# Nanobody variants against a Collinsella multidrug transporter

The target is a multidrug transporter from Collinsella, possibly a single domain of it.

Target sequence: MGEVTESDWKLFKELLPKWQESYMEMLIGQYIEILNGGSEASSRFWALEERINRDKLSSGVLVNDIRRSTMRYEIANLLSDNVITLDDLDGFTEDINGYARRCIGRQER

Starting nanobody, numbered sequentially along the chain: QLQLVESGGGLVQAGGSMRLSCAASRNVLNFVLGWHRQAPGKQRELVAKILPGSITYADSVKGRFTISRDNTKNTVYLQMNSLKVEDTAVYYCAATRLFNKKTYWGQGTQVTVSS

Predicted complex (target, then binder):
């Protein structure tokens, strides 16, 4: 498996925390909607707990030991989890953008 | 890549109601969705925007317009009640990526309010 370029790796390390922070802002808004809902307090409490347990496993939340050798795999997860879009990769080389387009093509088939 | 298509515009009498819809060509869960409008000779202005847990309205439409979204259909709506002649404008759907503030625009739909 080919190693990603140094420029792509450096850009990825810069953007990943920004992508995740943005994604988590949207999750926080969703949690607020759950807590402000009309259901019973116990129902809202347990719905929030289940959402957090599910969401903490998402590539937009989970912080792992990110390596240059696994960068492509992580981009695929971010696309699959709707954390990022193809437009978010504009600054990357064609090596990465081509890979990402192939990932989206497989997911949409 | 992202395409937005507005519908529901047209002619309506003052005091009447109208519902605008905007369909996105792909998933917009991580976008701030909204409506802007541009009257003849005026600058485009925000009407309403929505993201989870937060809705913002322009002062001129508060209490009369309601924005909502249906995430299963990737669609945002603008319910317009108690319409006034000054609401006449081209209404544009917008989707903004929170991460970098990039905004995608629809083609616009004309709303004309007659007295």
């Amino acid at each position: 498996m080919g190693e990603v370029t140094e420029s792509d790796w450096k850009l990825f390390k810069e953007l990943l925390p920004k992508w995740q922070e943005s994604y988590m802002e949207m999750l926080i808004g969703q949690y607020i909607e759950i807590l402000n809902g009309g259901s019973e307090a116990s129902s809202r409490f347990w719905a929030l707990e289940e959402r957090i347990n599910r969401d903490k496993l998402s590539s937009g939340v989970l912080v792992n030991d990110i390596r240059r050798s696994t960068m492509r795999y992580e981009i695929a997860n971010l696309l699959s989890d709707n954390v990022i879009t193809l437009d978010d990769l504009d600054g990357f080389t064609e090596d990465i953008n081509g890979y990402a387009r192939r990932c989206i093509g497989r997911q949409e088939r | 890549q992202l395409q937005l298509v507005e519908s529901g515009g047209g002619l309506v009498q003052a005091g009447g109601s109208m519902r605008l819809s905007c369909a996105a060509s792909r998933n917009v869960l991580n976008f701030v969705l909204g409506w802007h409008r541009q009257a003849p000779g005026k600058q485009r202005e925000l009407v309403a925007k929505i993201l989870p847990g937060s809705i913002t309205y322009a002062d001129s439409v508060k209490g009369r317009f309601t924005i909502s979204r249906d995430n299963t259909k990737n669609t945002v709506y603008l319910q317009m009640n108690s319409l006034k002649v000054e609401d006449t404008a081209v209404y544009y759907c917008a989707a903004t990526r929170l991460f970098n503030k990039k905004t995608y625009w629809g083609q616009g739909t004309q709303v004309t309010v007659s007295s």

The structures and binding effects described here, however plausible, are computed rather than measured.

1. Tyr104Asp, in the binder's CDR3, ranks lower than the starting design, which remains the current lead. Tyr104 lies against target Asp87 and hydrogen-bonds to it, whereas the variant cannot be placed reliably on the target. Aspartate removes the ring and would put one negative charge beside another, a likely source of the decline.

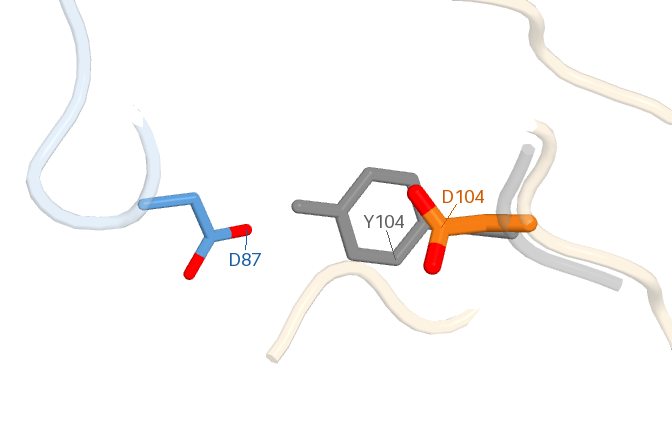
Tyr104Asp beside target Asp87, with the old side chain in gray, the new one in orange and the target in blue. Throughout, dashed lines are the polar contacts of just the one model drawn; the description keeps to bonds found in a majority of the models.

2. Together, the CDR1 changes Leu29Ile and Phe31Tyr rank far higher, and both are carried forward. Tyr31 keeps the ring contact with target Thr85 and adds a hydrogen bond to it, while Ile29 only grazes target Met26 and Asn82. Elsewhere, hydrogen bonds form from the binder's Leu2 backbone to target Asp87 and from binder Arg97 to target Ser22, and binder Tyr104 loses its bond to Asp87. The added hydroxyl plausibly helps, but neither change is tested alone.

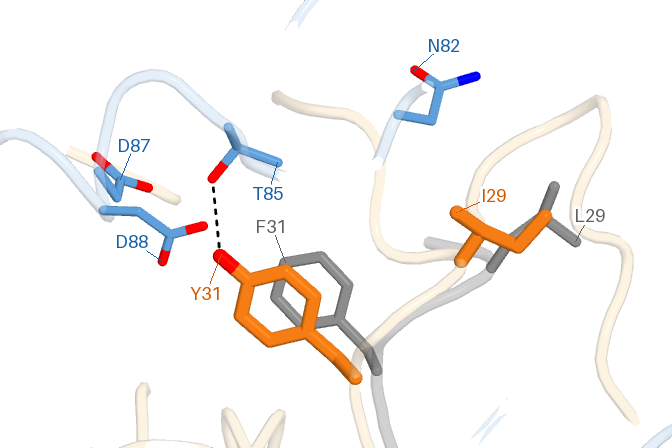
Leu29Ile and Phe31Tyr with target Asn82, Thr85, Asp87 and Asp88.

3. Pro52Ala, in CDR2, ranks far lower than the current lead. The proline rests on Met26, Gly29 and Gln30 of a target helix, and with alanine no dependable binding mode emerges. The proline ring probably both fills the shallow surface at Gly29 and restrains the binder loop.

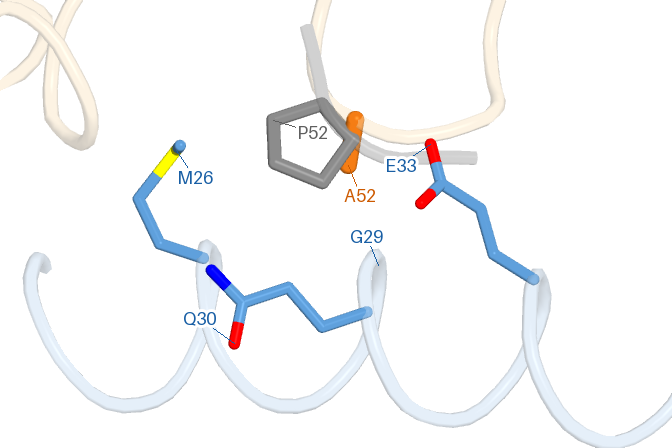
Pro52Ala with target Met26, Gly29, Gln30 and Glu33.

4. Combining Ile29Gln with Asn30Gly in CDR1 gives a far lower rank. Asn30 contacts target Tyr23 and hydrogen-bonds to the backbone of target Asn82; glycine does neither, and Gln29 only brushes the surface. The hydrogen bonds gained in trial 2 also disappear, although binder Tyr104 regains its own. Losing the side chain at position 30 may cost both contact and loop order.

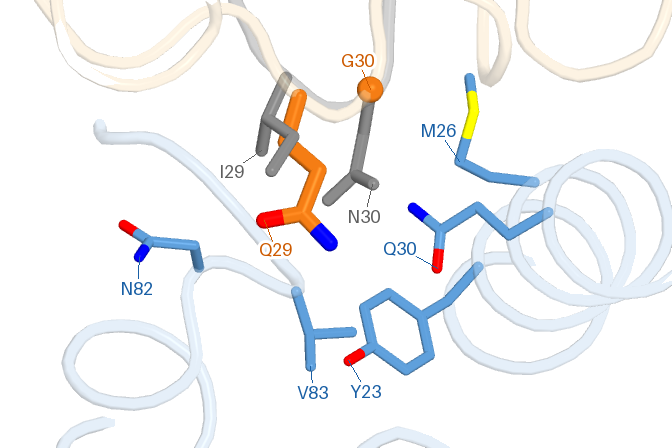
Ile29Gln and Asn30Gly with target Tyr23, Met26, Gln30, Asn82 and Val83.

5. The variant carrying Pro52Ala and Leu98Ile ranks far lower. In the current lead, Pro52 sits on the target helix around Gly29, and Leu98 of CDR3 lies against target Glu25. The variant's placement is uncertain. Because Pro52Ala alone already causes a large drop, this trial says little about isoleucine at position 98.

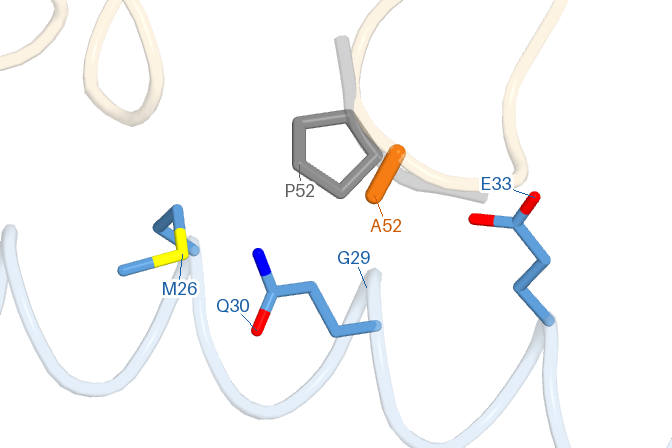
Pro52Ala beside target Met26, Gly29, Gln30 and Glu33.

6. Asn30Ala with Thr56Asp ranks far below the current lead, and no reliable complex is predicted. Alanine lacks the amide that bonds to the backbone of target Asn82 and offers less surface to target Tyr23. Binder Thr56, in CDR2, has no persistent target contact, so position 30 is the likelier cause, though the added charge may matter indirectly.

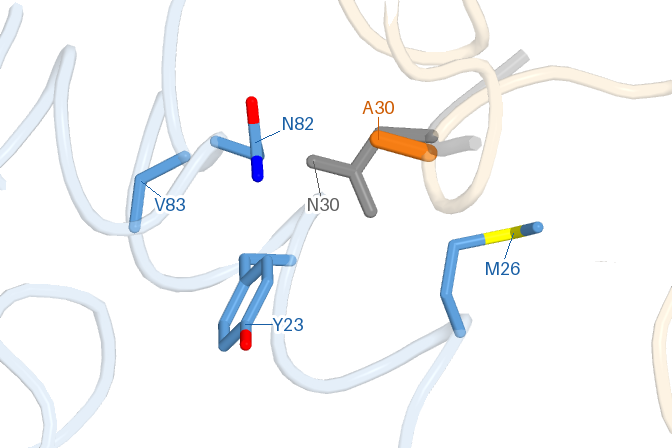
Asn30Ala with target Tyr23, Met26, Asn82 and Val83.

7. Pairing Asn30Leu with Phe99Pro sends the rank far lower and leaves the binding mode unresolved. Besides replacing the Asn30 amide, this removes the CDR3 ring that lies against target Lys18, Trp19 and Asp88. Proline would cover less of that surface and could bend the loop, but the trial does not separate the two changes.

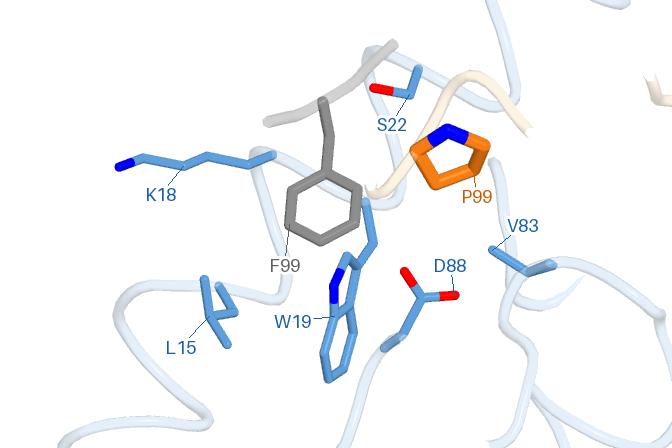
Phe99Pro with target Leu15, Lys18, Trp19, Ser22, Val83 and Asp88.

8. On its own, Pro52Asn ranks far lower. The proline's fit against target Met26, Gly29 and Gln30 gives way to a complex too uncertain to interpret. As with alanine, the likely problem is loss of the compact, rigid ring, which a polar amide does not replace.

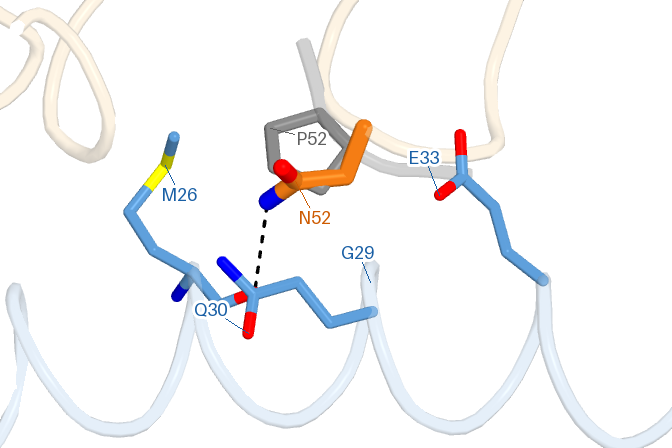
Pro52Asn with target Met26, Gly29, Gln30 and Glu33.

9. Asn30Met plus Tyr31His ranks about level with the current lead and is not kept. Met30 gives up the bond to target Asn82 but spreads over target Ser22, Tyr23 and Met26, while His31 loses hold of target Thr85. Binder Ile29 and Tyr104 gain contacts, and binder Leu2, Arg97 and Leu98 lose some. Nonpolar packing at position 30 may offset the losses.

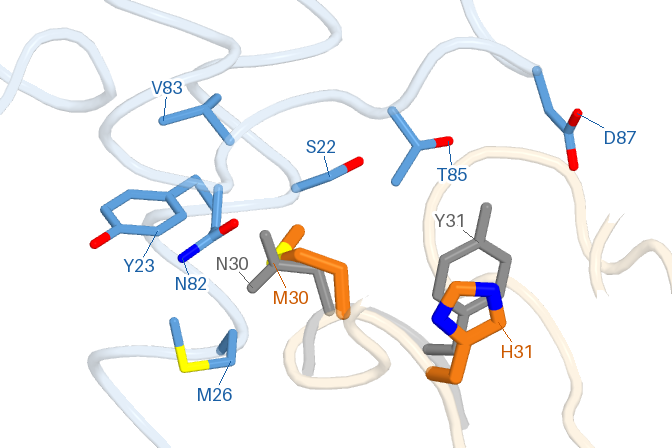
Asn30Met and Tyr31His with target residues including Ser22, Tyr23, Met26, Asn82 and Thr85.

10. With Asn30Leu and Lys101Gly, the design ranks higher and becomes the current lead. Leu30 settles against target loop residues Asn82, Val83 and Ile84, a partly nonpolar surface suited to leucine. Binder Phe99 gains contact with target Leu15, while binder Tyr31 loses its hydrogen bond to target Thr85. Position 101 in CDR3 makes no lasting target contact before or after, though glycine could help through loop shape. The result points to Phe99Pro as the likelier liability in trial 7.

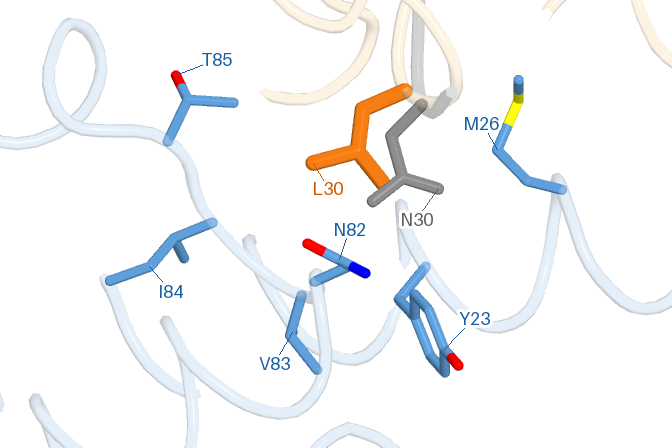
Asn30Leu with target Tyr23, Met26, Asn82, Val83, Ile84 and Thr85.

11. Leu30Phe and Lys102Val together rank far lower. Phe30 shifts toward target Tyr23, Met26 and Leu27, keeping Asn82 but leaving Val83 and Ile84. In CDR3, Val102 cannot form the lysine's salt bridge to target Asp90. Binder Leu2 and Arg26 also lose their links to target Asp87, as does binder Arg97 to target Ser22. Lost charge pairing, the bulkier ring or both may be responsible.

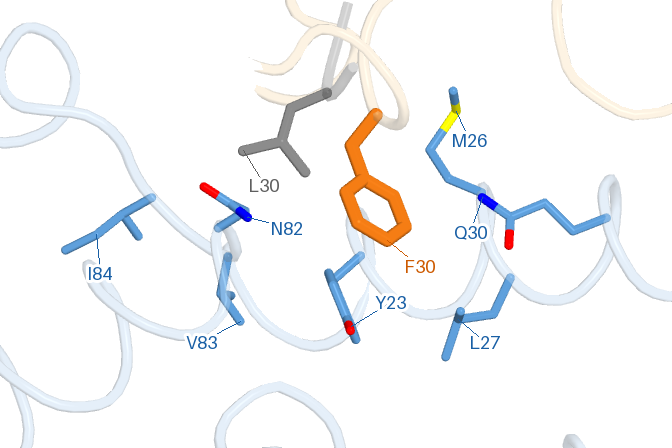
Leu30Phe with target residues including Tyr23, Met26, Leu27, Asn82, Val83 and Ile84.

12. Introducing Pro52Asn with Tyr104Arg yields a far lower rank and no trustworthy arrangement of the two proteins. Binder Tyr104 only skims target Asp87 in the current lead. Arginine could in principle pair with that acid, but it does not rescue a change at position 52 that is already damaging alone.

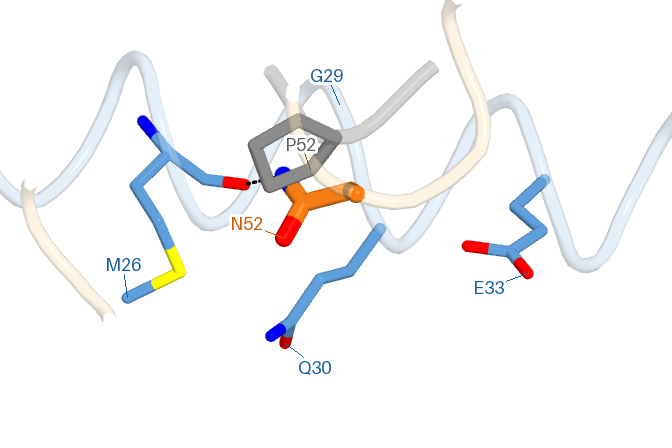
Pro52Asn beside target Met26, Gly29, Gln30 and Glu33.

13. The single CDR3 change Leu98Trp ranks far lower. Leucine lies against target Glu25 on the helix face, and the tryptophan variant has no well-defined position on the target. The much larger indole may not fit between loop and helix.

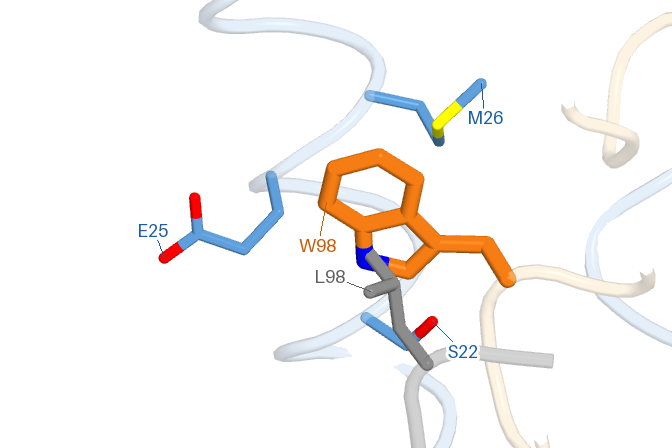
Leu98Trp with target Ser22, Glu25 and Met26.

14. Pro52Thr ranks far below the current lead. Threonine still touches target Gly29 and Gln30 and adds a hydrogen bond to the backbone of target Met26. Binder Leu30 shifts from the target loop toward the helix, and binder Leu98 loses target Glu25. These contacts do not readily explain so large a drop. Taken with alanine and asparagine, the result suggests that proline's shape and backbone restraint matter more than an added bond.

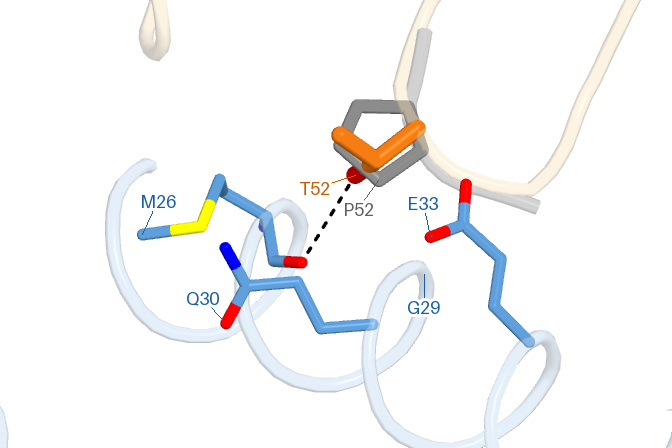
Pro52Thr with target Met26, Gly29, Gln30 and Glu33.

15. When Pro52Ala is combined with Phe99Val, the design ranks far lower and cannot be positioned with confidence. Valine is probably too short to span target Leu15, Lys18, Trp19 and Asp88 as the phenyl ring does. Its own cost is unknown, since Pro52Ala could account for the drop.

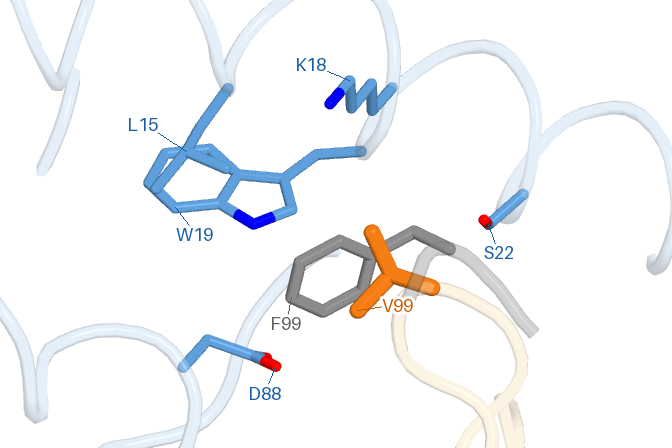
Phe99Val with target Leu15, Lys18, Trp19, Ser22 and Asp88.

16. Leu30His with Phe99Tyr ranks lower. His30 behaves like the earlier asparagine, touching target Tyr23 and bonding to the backbone of target Asn82. Tyr99 keeps most of the ring's contacts and hydrogen-bonds to target Trp19 and Asp88, but loses target Leu15. The new polar bonds may not repay the lost nonpolar contact and the cost of shedding water, although the share of each change is unclear.

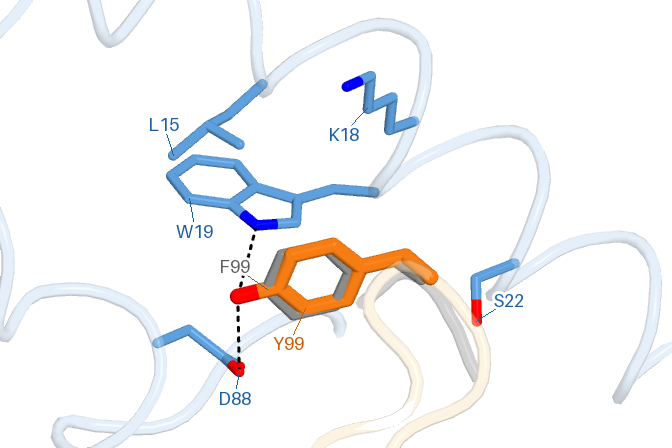
Phe99Tyr with target Leu15, Lys18, Trp19, Ser22 and Asp88.

17. The CDR1 pair Leu30Lys and Tyr31Leu ranks far lower, with no dependable model of the complex. Lysine would bring a charge to the surface that leucine covers at target Val83 and Ile84. Tyr31 has only glancing contact with target Met26, Thr85 and Asp87, but its ring may help shape the loop, so either change could contribute.

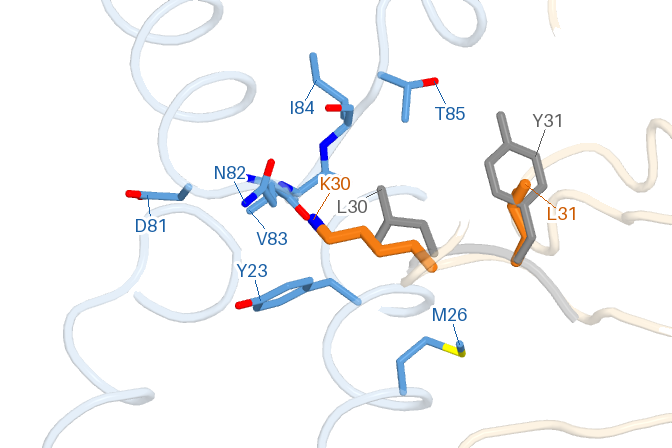
Leu30Lys and Tyr31Leu, laid onto the earlier design's pose, with target Tyr23, Met26 and Asp81 through Thr85.

18. Leu51Phe, in CDR2, ranks higher and is kept. Leucine scarcely reaches target Met26, whereas phenylalanine lies against both Glu25 and Met26. Binder Ile29 and Leu30 also close in on Met26, and Leu30 gains target Tyr23 while leaving Asn82 and Ile84. Binder Pro52 gives up its Met26 contact. The gain belongs to this single change, probably because the larger ring completes a nonpolar cluster around the methionine.

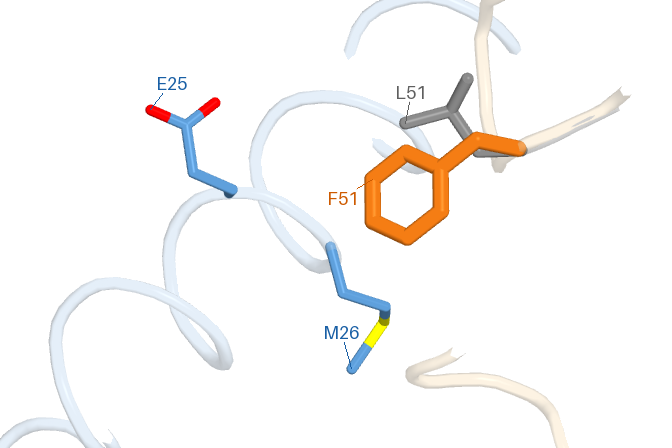
Leu51Phe with target Glu25 and Met26.

The best design overall is that of trial 18, which carries Leu29Ile, Asn30Leu, Phe31Tyr, Leu51Phe and Lys101Gly. It ranks far higher than the start, and its interface is predicted with confidence.

Final sequence: QLQLVESGGGLVQAGGSMRLSCAASRNVILYVLGWHRQAPGKQRELVAKIFPGSITYADSVKGRFTISRDNTKNTVYLQMNSLKVEDTAVYYCAATRLFNGKTYWGQGTQVTVSS

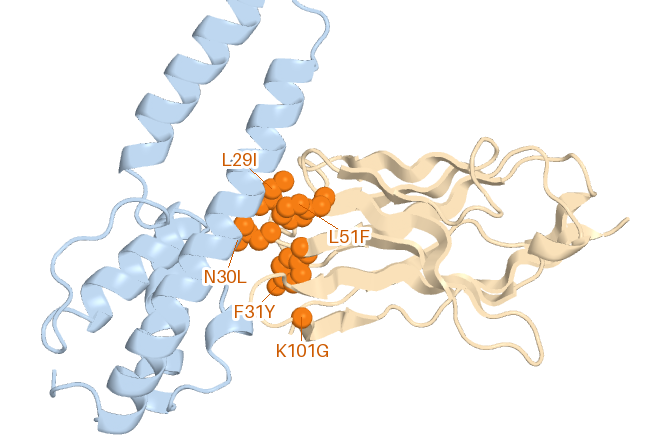
The final complex, with the target in pale blue, the binder in pale orange and the side chains that differ from the start as orange spheres.

The predictions favor a binder that covers the target helix around Tyr23, Glu25 and Met26 with nonpolar side chains: aliphatic ones at binder positions 29, 30 and 98, and an aromatic ring at 51. They most consistently favor proline at 52, seated on target Gly29, beside the binder's Gly53 backbone, which hydrogen-bonds to target Gly29 and Glu33. Phenylalanine is favored at 99, against target Lys18, Trp19 and Asp88. Support for binder Ile29, Leu30, Tyr31, Phe99 and Gly101 comes only from paired changes.

Toward the target's acidic stretch, the predictions favor positive charge. Binder Arg26, Arg97 and Lys102 pair with target Asp87, Asp88 and Asp90, respectively, and Arg97 also bonds to target Ser22 and the Val83 backbone. Binder Tyr104 and the Leu2 backbone further engage Asp87.

The predictions disfavor replacing binder Pro52, placing tryptophan at 98 and placing aspartate at 104. Less certainly, they disfavor a very small or charged residue at 30, a smaller one at 99 and loss of the charge at 102. Added hydrogen bonds alone are a poor guide to predicted binding when they come at the expense of packing or loop shape.